Minibinder design against a Nocardia vinacea LLM class flavin-dependent oxidoreductase

The starting design was a 69-residue minibinder that lay with its third strand paired along a strand of the oxidoreductase and its helix against a target helix. All structures and changes in binding described here came from computation, not experiment.

Target sequence: MTVDGFPGSRCPGPLWLQAPVQRPHPPIWIGGNGPAALRRVVQHGDGWMPIIARADMAAAMRTKAIENPDQFGDGVSALRRRLAAAGRDPDAVDVQVVCPHLDFADAGTVRTALDCLDDLEKRGAAWAVVHVDGSSPEAAVNFVRMFGQVVIAER

Starting design: MDWQVLKNTEDEVVIAFHLDPEDTTEDLITMMLRVLREEVGLELSEVKPQEIIMKGKRNLIHVFFRKHN

Computed backbone of the complex, before any changes:
Amino acid sequence: MTVDGFPGSRCPGPLWLQAPVQRPHPPIWIGGNGPAALRRVVQHGDGWMPIIARADMAAAMRTKAIENPDQFGDGVSALRRRLAAAGRDPDAVDVQVVCPHLDFADAGTVRTALDCLDDLEKRGAAWAVVHVDGSSPEAAVNFVRMFGQVVIAER
Amino acid sequence: MDWQVLKNTEDEVVIAFHLDPEDTTEDLITMMLRVLREEVGLELSEVKPQEIIMKGKRNLIHVFFRKHN
Repeated sequence: MTVDGFPGSRCPGPLWLQAPVQRPHPPIWIGGNGPAALRRVVQHGDGWMPIIARADMAAAMRTKAIENPDQFGDGVSALRRRLAAAGRDPDAVDVQVVCPHLDFADAGTVRTALDCLDDLEKRGAAWAVVHVDGSSPEAAVNFVRMFGQVVIAER
Repeated sequence: MDWQVLKNTEDEVVIAFHLDPEDTTEDLITMMLRVLREEVGLELSEVKPQEIIMKGKRNLIHVFFRKHN
């Protein structure tokens, strides 16, 4: 019996070992909206990545719903209170959100997304992730140009 | 505008840009392409930009590129 020294199981790597490329911020980022995720953020986290989605999508992702900026703000407030109760600086954890979908062919969706992002920032979001249309060099440059004209110019 | 190559591996490039208030979008695009070419040695056609991550008043921008392989 080679249970303890079984060759293929010495030490499987963490499931998120391939994820550091996707996390250029504080070393320990924790996703999810539920009490277990928030407990891990308070105990070990440098960053929190809440999932902001309609309730049906949140259920599909098996997480508590945070559907709008008000609920997001409630979540941030709860996190900060738990950090303080645990003796941590309430500002020790950065909050990262995914920028709502930016369809530059539809000015209404762009404005709605930016208004939402501004609201999330007012409620405590420190980082925003924007997924780039990198389907070609021209698409990528056009994406960055339109993104910058809308997002960077309004800083 | 300041910049720094944060990561340059076989698979990935990450470049940070620190924008001054007067820097424009065209300034960012120009600098991004220049840093890729001159510091990383790649043309835009050799990478796939994937994500932009912003902090603060959107003056700190990280651009993530996947290398074509």

Binder residues Gln50, Ile52 and Met54 formed backbone hydrogen bonds with target Val132, Val130 and Ala128, and the side chains of Ile52 and Met54 met target Phe147. Binder Glu26, in the helix, formed a salt bridge with target Arg145, while binder Arg58, in a loop, paired with target Asp118 and Glu121. Each variant was made from the working design, the best one up to that point, and compared with it. Mutations always refer to the binder.

Glu12Gln+Glu26His+Gln50Glu+Arg58Asp was predicted to bind more loosely than the working design. His26 lost the salt bridge to target Arg145, and Asp58 lost those to Asp118 and Glu121, whose negative charge it now shared. Glu50 kept its backbone bond, and position 12 stayed clear of the target. The broken charge pairs were the likeliest cause.

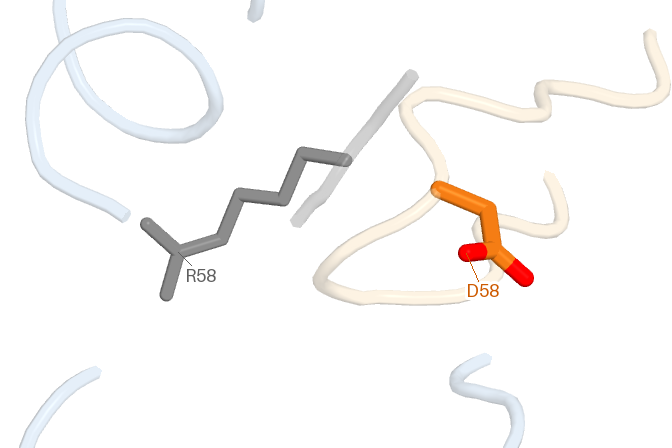
Arg58Asp, with the old binder laid onto the new pose, the old side chain gray and the new one orange; target residues, blue in these close-ups, are too distant to be drawn here. Here and below, any dashes link polar atoms that lie close in one sampled model; the text counts only contacts that most of the models share.

Once His18Lys+Gln50Lys was in the sequence, predicted affinity was lower. Lys18, in the second strand, gained contact with target Trp16, and Lys50 still bonded to Val132. Binder Gly56 gained a backbone bond to target Ala126, while binder Ile29 lost touch with Val141. These shifts did not clearly explain the decline.

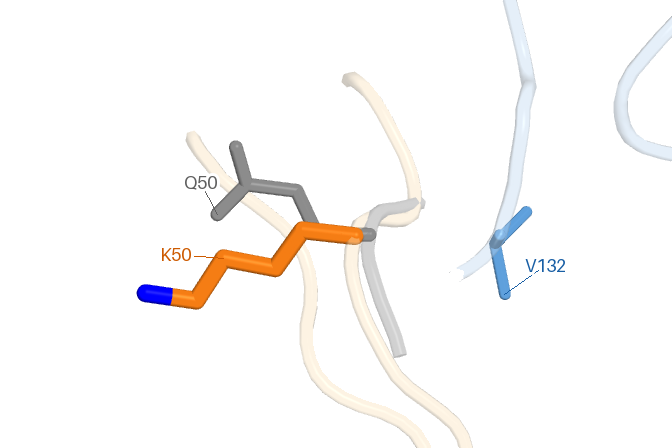
Gln50Lys beside target Val132, with the old binder laid onto the new pose.

For Glu26Ile+Ile52Val+Arg58Gly+Phe64Lys, the computed call was worse. The binder took a different pose, in which Val52 met target Trp29 instead of Val130, Val132 and Phe147. Neither Ile26 nor Gly58 could form a salt bridge, and position 64 remained out of contact. Losing these charges while shortening a nonpolar side chain may have left too little to hold the original placement.

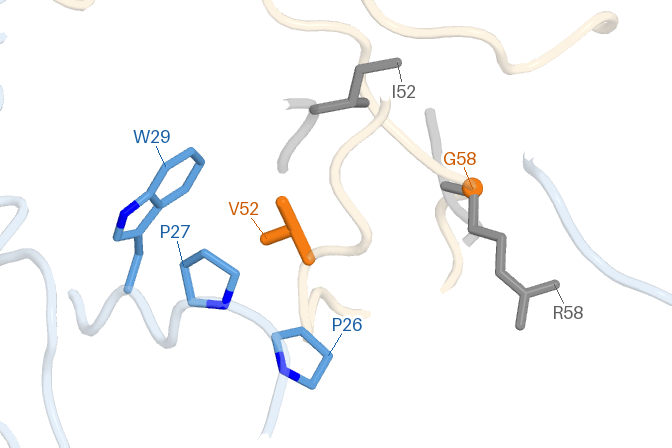
Ile52Val and Arg58Gly with target Pro26, Pro27 and Trp29, the old binder laid onto the new pose.

With Glu12Thr+Glu51Asp+Leu60Phe+Ile61Val applied, predicted binding was reduced. Asp51 stayed against target Val129 and exchanged packing on His131 for a hydrogen bond. In the fourth strand, the shorter Val61 only grazed target Ile152, and Phe60 lost the faint contact leucine had with Trp127. Thr12 made no lasting contact. The new hydrogen bond apparently did not make up for thinner packing.

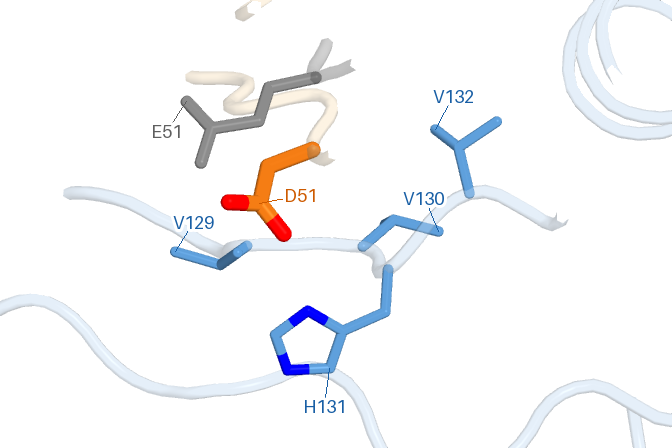
Glu51Asp near target Val129, Val130, His131 and Val132.

Glu12Ile+Asp23Tyr+Met54Leu+Ile61Leu was modelled as on par with the working design. Tyr23, in a loop, reached target Ile152 and hydrogen-bonded to the backbone of Gly148. Leu54 kept the strand pairing and the contact with Phe147 but lost Val151, and binder Leu19 lost Arg155. Leu61 still covered Ile152, and Ile12 stayed away from the target. Gains and losses may have cancelled, and the variant was not kept.

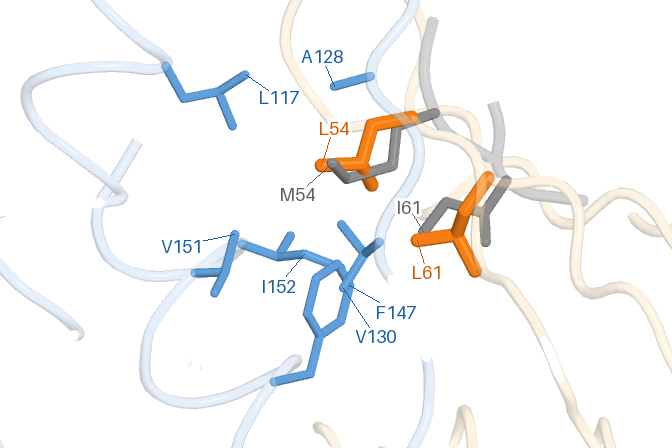
Met54Leu and Ile61Leu among target Leu117, Ala128, Val130, Phe147, Val151 and Ile152.

Leu28Asn+Met54Leu gave a far lower predicted affinity, and the binder could not be placed reliably. Leu28, in the helix, had only brushed target Val144 and Ile152. Since Leu54 had just been tolerated, albeit with other partners, suspicion fell on Asn28. Asparagine is short, polar and poorly suited to helices, so it may have unsettled the binder itself.

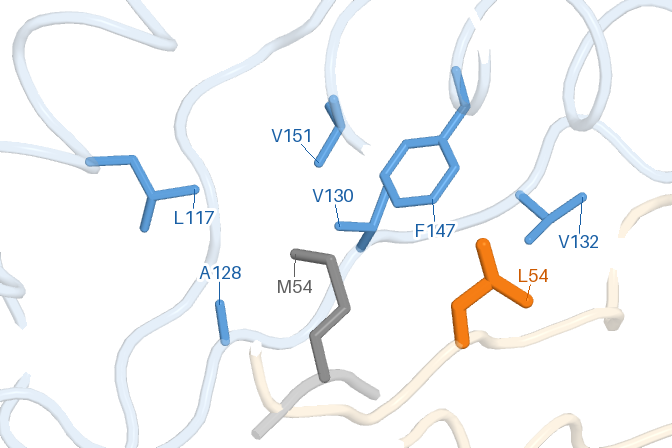
Met54Leu, with the variant laid onto the earlier design's pose, near target Ala128, Val130, Phe147 and Val151.

The prediction for Glu51Gly+Lys55Arg was worse. Arg55 stayed on target Trp127 and added a salt bridge to Asp94, but Gly51 had no side chain to rest on Val129 and His131. The pose shifted, and binder Arg58 lost its bridge to Glu121. Glycine's flexibility may also have loosened the pairing strand.

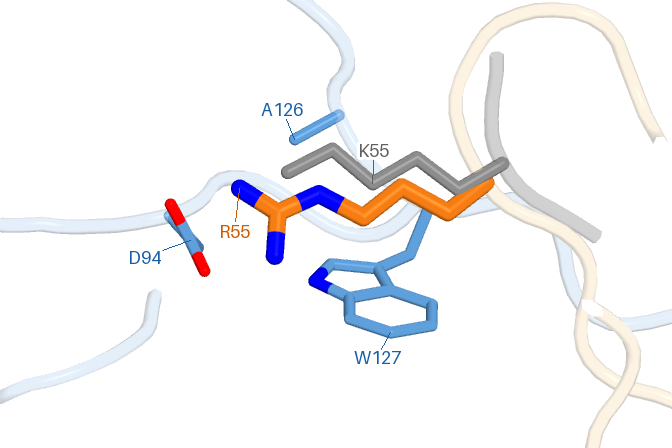
Lys55Arg with target Asp94, Ala126 and Trp127, the old binder laid onto the new pose.

With Asp20Met+Glu26Asp+Gln50Arg+Glu51His, binding was expected to weaken. Met20 and Arg50 kept their backbone bonds to target Arg155 and Val132. His51 retained Val129 but lost His131. Asp26 no longer paired with Arg145 despite keeping the negative charge, which suggested that the bridge needed glutamate's extra length.

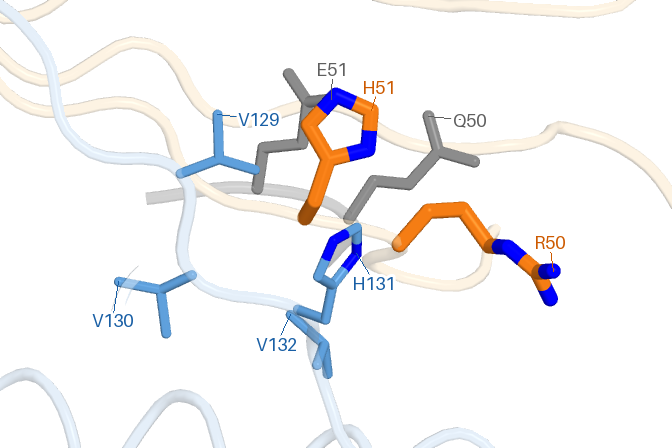
Glu51His and Gln50Arg along target Val129, Val130, His131 and Val132.

Ser45Asp+Pro49Leu was predicted to bind far more tightly and became the working design. At the start of the third strand, Pro49 had rested on target Ala140 alone. Leu49 reached Val132 as well, and binder Ile52 gained contact with Phe143. Leucine offers more nonpolar surface and restores the backbone NH that proline lacks, both of which suit a strand. Asp45, like the serine, only skimmed Pro137, so Leu49 was the more plausible source of the gain, though it was not tested alone.

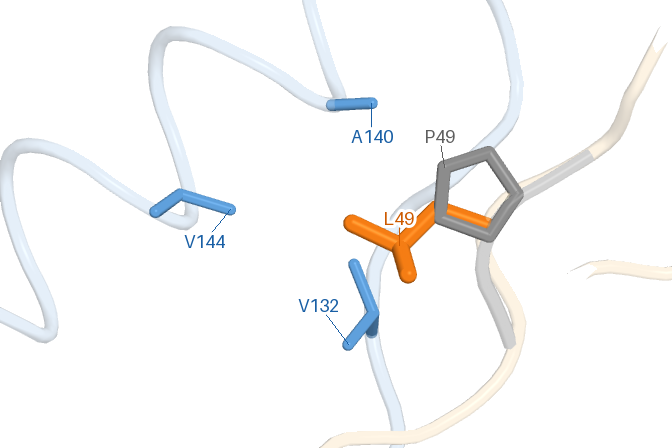
Pro49Leu with target Val132, Ala140 and Val144, the old binder laid onto the new pose.

Once Asp2Glu+Leu28Arg+Lys55Arg+Gly56Asp was added, predicted affinity was higher, and all four mutations were carried forward. The longer Glu2, in the first strand, lay against target Leu15 and Trp16, where aspartate had only grazed Gly13 and Pro14. Arg55 stayed on Trp127, and Arg28 lightly touched Ile152. Arginine suits helices, which may explain why it was accepted where asparagine apparently was not. However, Asp56 lost a backbone bond to Ala126, binder Leu19 and Asp20 let go of Arg155, and binder Thr25 traded a hydrogen bond to Gln149 for packing. These mixed changes did not single out a cause.

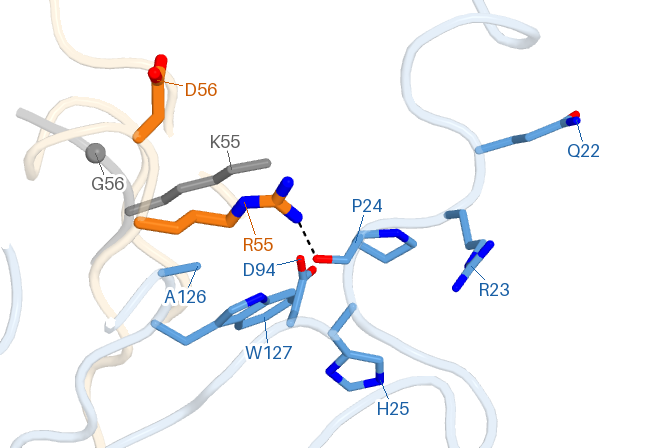
Lys55Arg and Gly56Asp near target Arg23, Pro24, Asp94, Ala126 and Trp127.

For Leu19Ile+Met54Ala, the computed call was far worse, with no dependable pose. Leu19 had covered target Ile152 from a loop, and Met54 had reached Phe147 and Val151. Alanine was probably too small for that nonpolar patch, although the altered branching at position 19 could also have contributed.

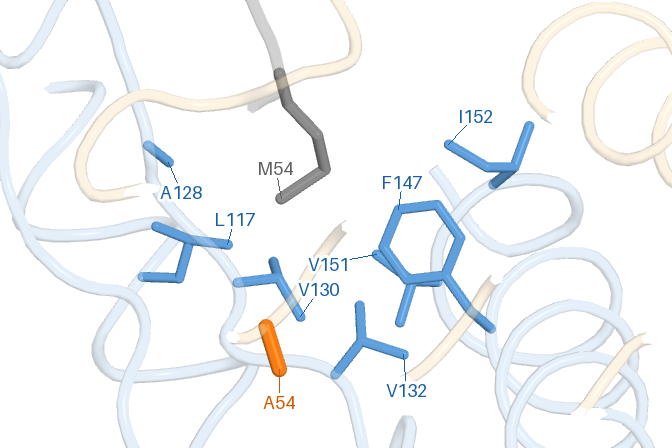
Met54Ala, with the variant laid onto the earlier design's pose, near target Val130, Phe147, Val151 and Ile152.

With Glu2Asp+Val5Gln+Phe17Met+Asp45Leu applied, predicted binding fell sharply, and again no trustworthy placement emerged. Glu2 had contacted target Leu15 and Trp16, but aspartate there had been compatible with earlier poses, and Asp45 had hardly met the target. Val5 and Phe17 were nonpolar strand residues without lasting target contacts, so replacing them may have disturbed the binder's own core.

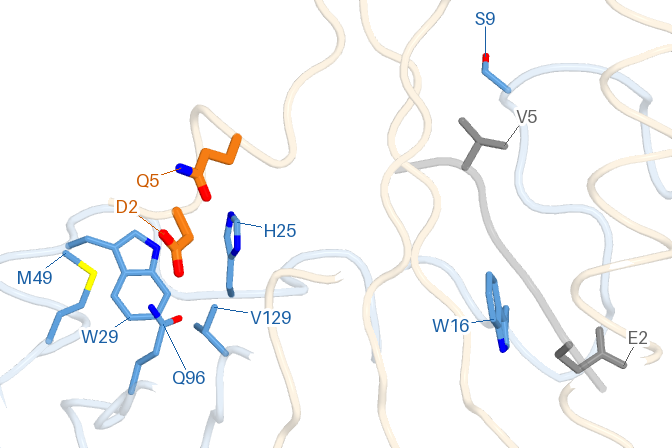
Glu2Asp and Val5Gln, with the variant laid onto the earlier design's pose, near target Ser9, Trp16, His25 and Trp29.

Trp3Phe+Met54Ile was predicted to match the working design and was not kept. Phe3 lost a marginal contact with target Trp16. The pose shifted, but Ile54 preserved the bond to Ala128 and the packing on Phe147, exchanging Val151 for Val130. Like leucine, isoleucine seemed bulky enough to stand in for methionine.

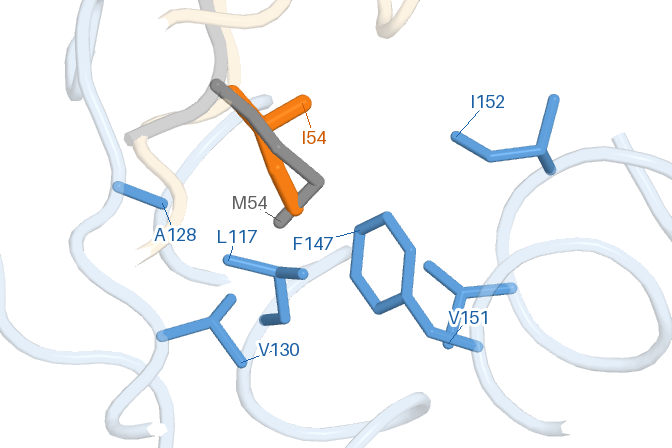
Met54Ile among target Leu117, Ala128, Val130, Phe147, Val151 and Ile152.

Glu2Lys+Glu39Gln left predicted affinity about unchanged and was set aside. Lys2 gave up the contacts with target Leu15 and Trp16, while helix position 39 was out of contact before and after. The packing by Glu2 therefore appeared dispensable, making it a doubtful explanation for the earlier gain.

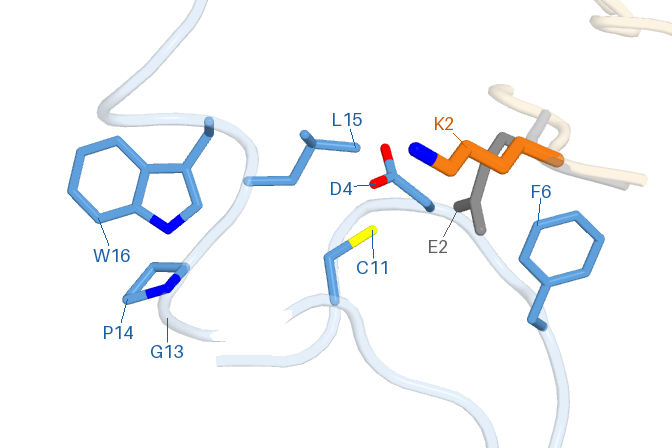
Glu2Lys near target Gly13, Pro14, Leu15 and Trp16.

For Trp3Phe+Gln50Lys, the prediction was no real difference, and the working design stood. Phe3 again lost the light touch on target Trp16, Lys50 kept the backbone bond to Val132, and binder Glu51 gained a hydrogen bond to His131. This hinted that the earlier decline with Lys50 came from His18Lys or from the different background.

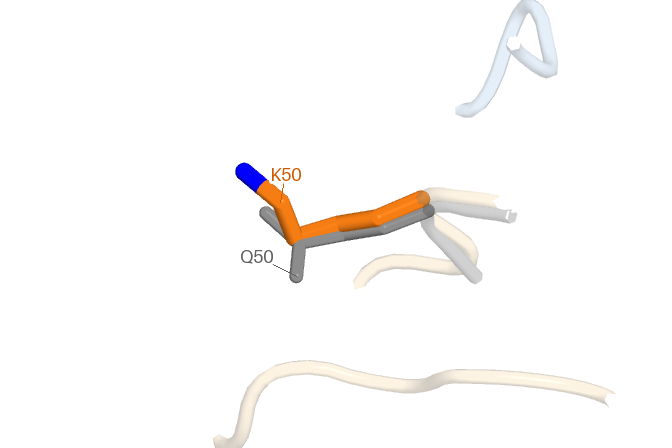
Gln50Lys, with no target residue near enough to be drawn.

With Glu26Thr+Leu44Val, binding was expected to be greatly reduced. Thr26 could not form the salt bridge to target Arg145. Loop residue Leu44 had rested against Pro137, whereas the shorter valine only brushed Pro137 and Val141. Contacts with the same target helix thus weakened at separate points, and either loss may have mattered.

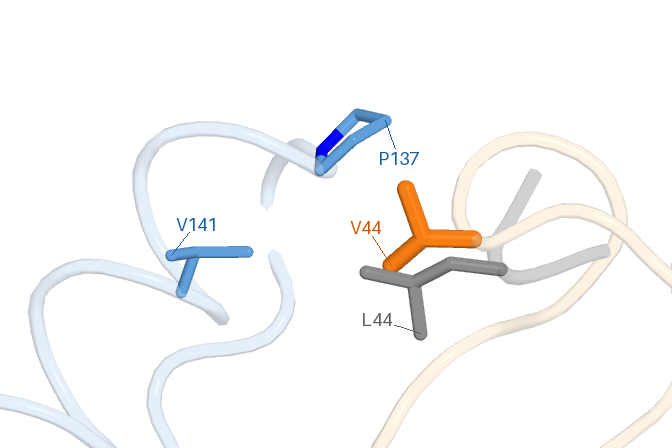
Leu44Val beside target Pro137 and Val141.

The best design overall carried Asp2Glu+Leu28Arg+Ser45Asp+Pro49Leu+Lys55Arg+Gly56Asp. It was predicted to bind far better than the start, with a confidently modelled interface.

Final design: MEWQVLKNTEDEVVIAFHLDPEDTTEDRITMMLRVLREEVGLELDEVKLQEIIMRDKRNLIHVFFRKHN

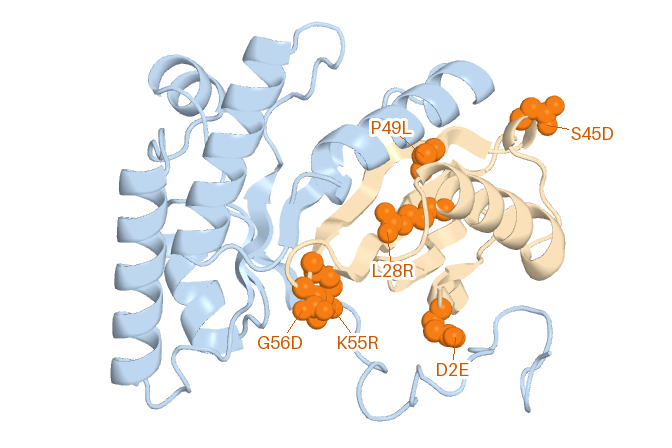
The whole final complex, with the target pale blue, the binder pale orange and the side chains that differ from the start as orange spheres.

For this target, the predictions favored a binder strand paired through positions 50, 52 and 54 with target Ala128 to Val132, and sizeable nonpolar side chains facing Val132, Ala140 and Phe147. That meant leucine rather than proline at 49, isoleucine at 52, and methionine at 54, where leucine or isoleucine could also serve. Position 50 kept its backbone bond with every side chain tried. Around this strand, the better-ranked designs retained binder Glu26 against target Arg145, Arg58 against Asp118 and Glu121, Glu51 over Val129 and His131, and Leu44 on Pro137.

The predictions argued against replacing Glu26, even with aspartate, against replacing Glu51 or Arg58, and against shrinking the nonpolar residues at 44, 52, 54 and 61. They also counselled caution with asparagine at 28 and with changes to the likely core residues Val5 and Phe17. Because every variant combined mutations, each of these preferences remained an inference.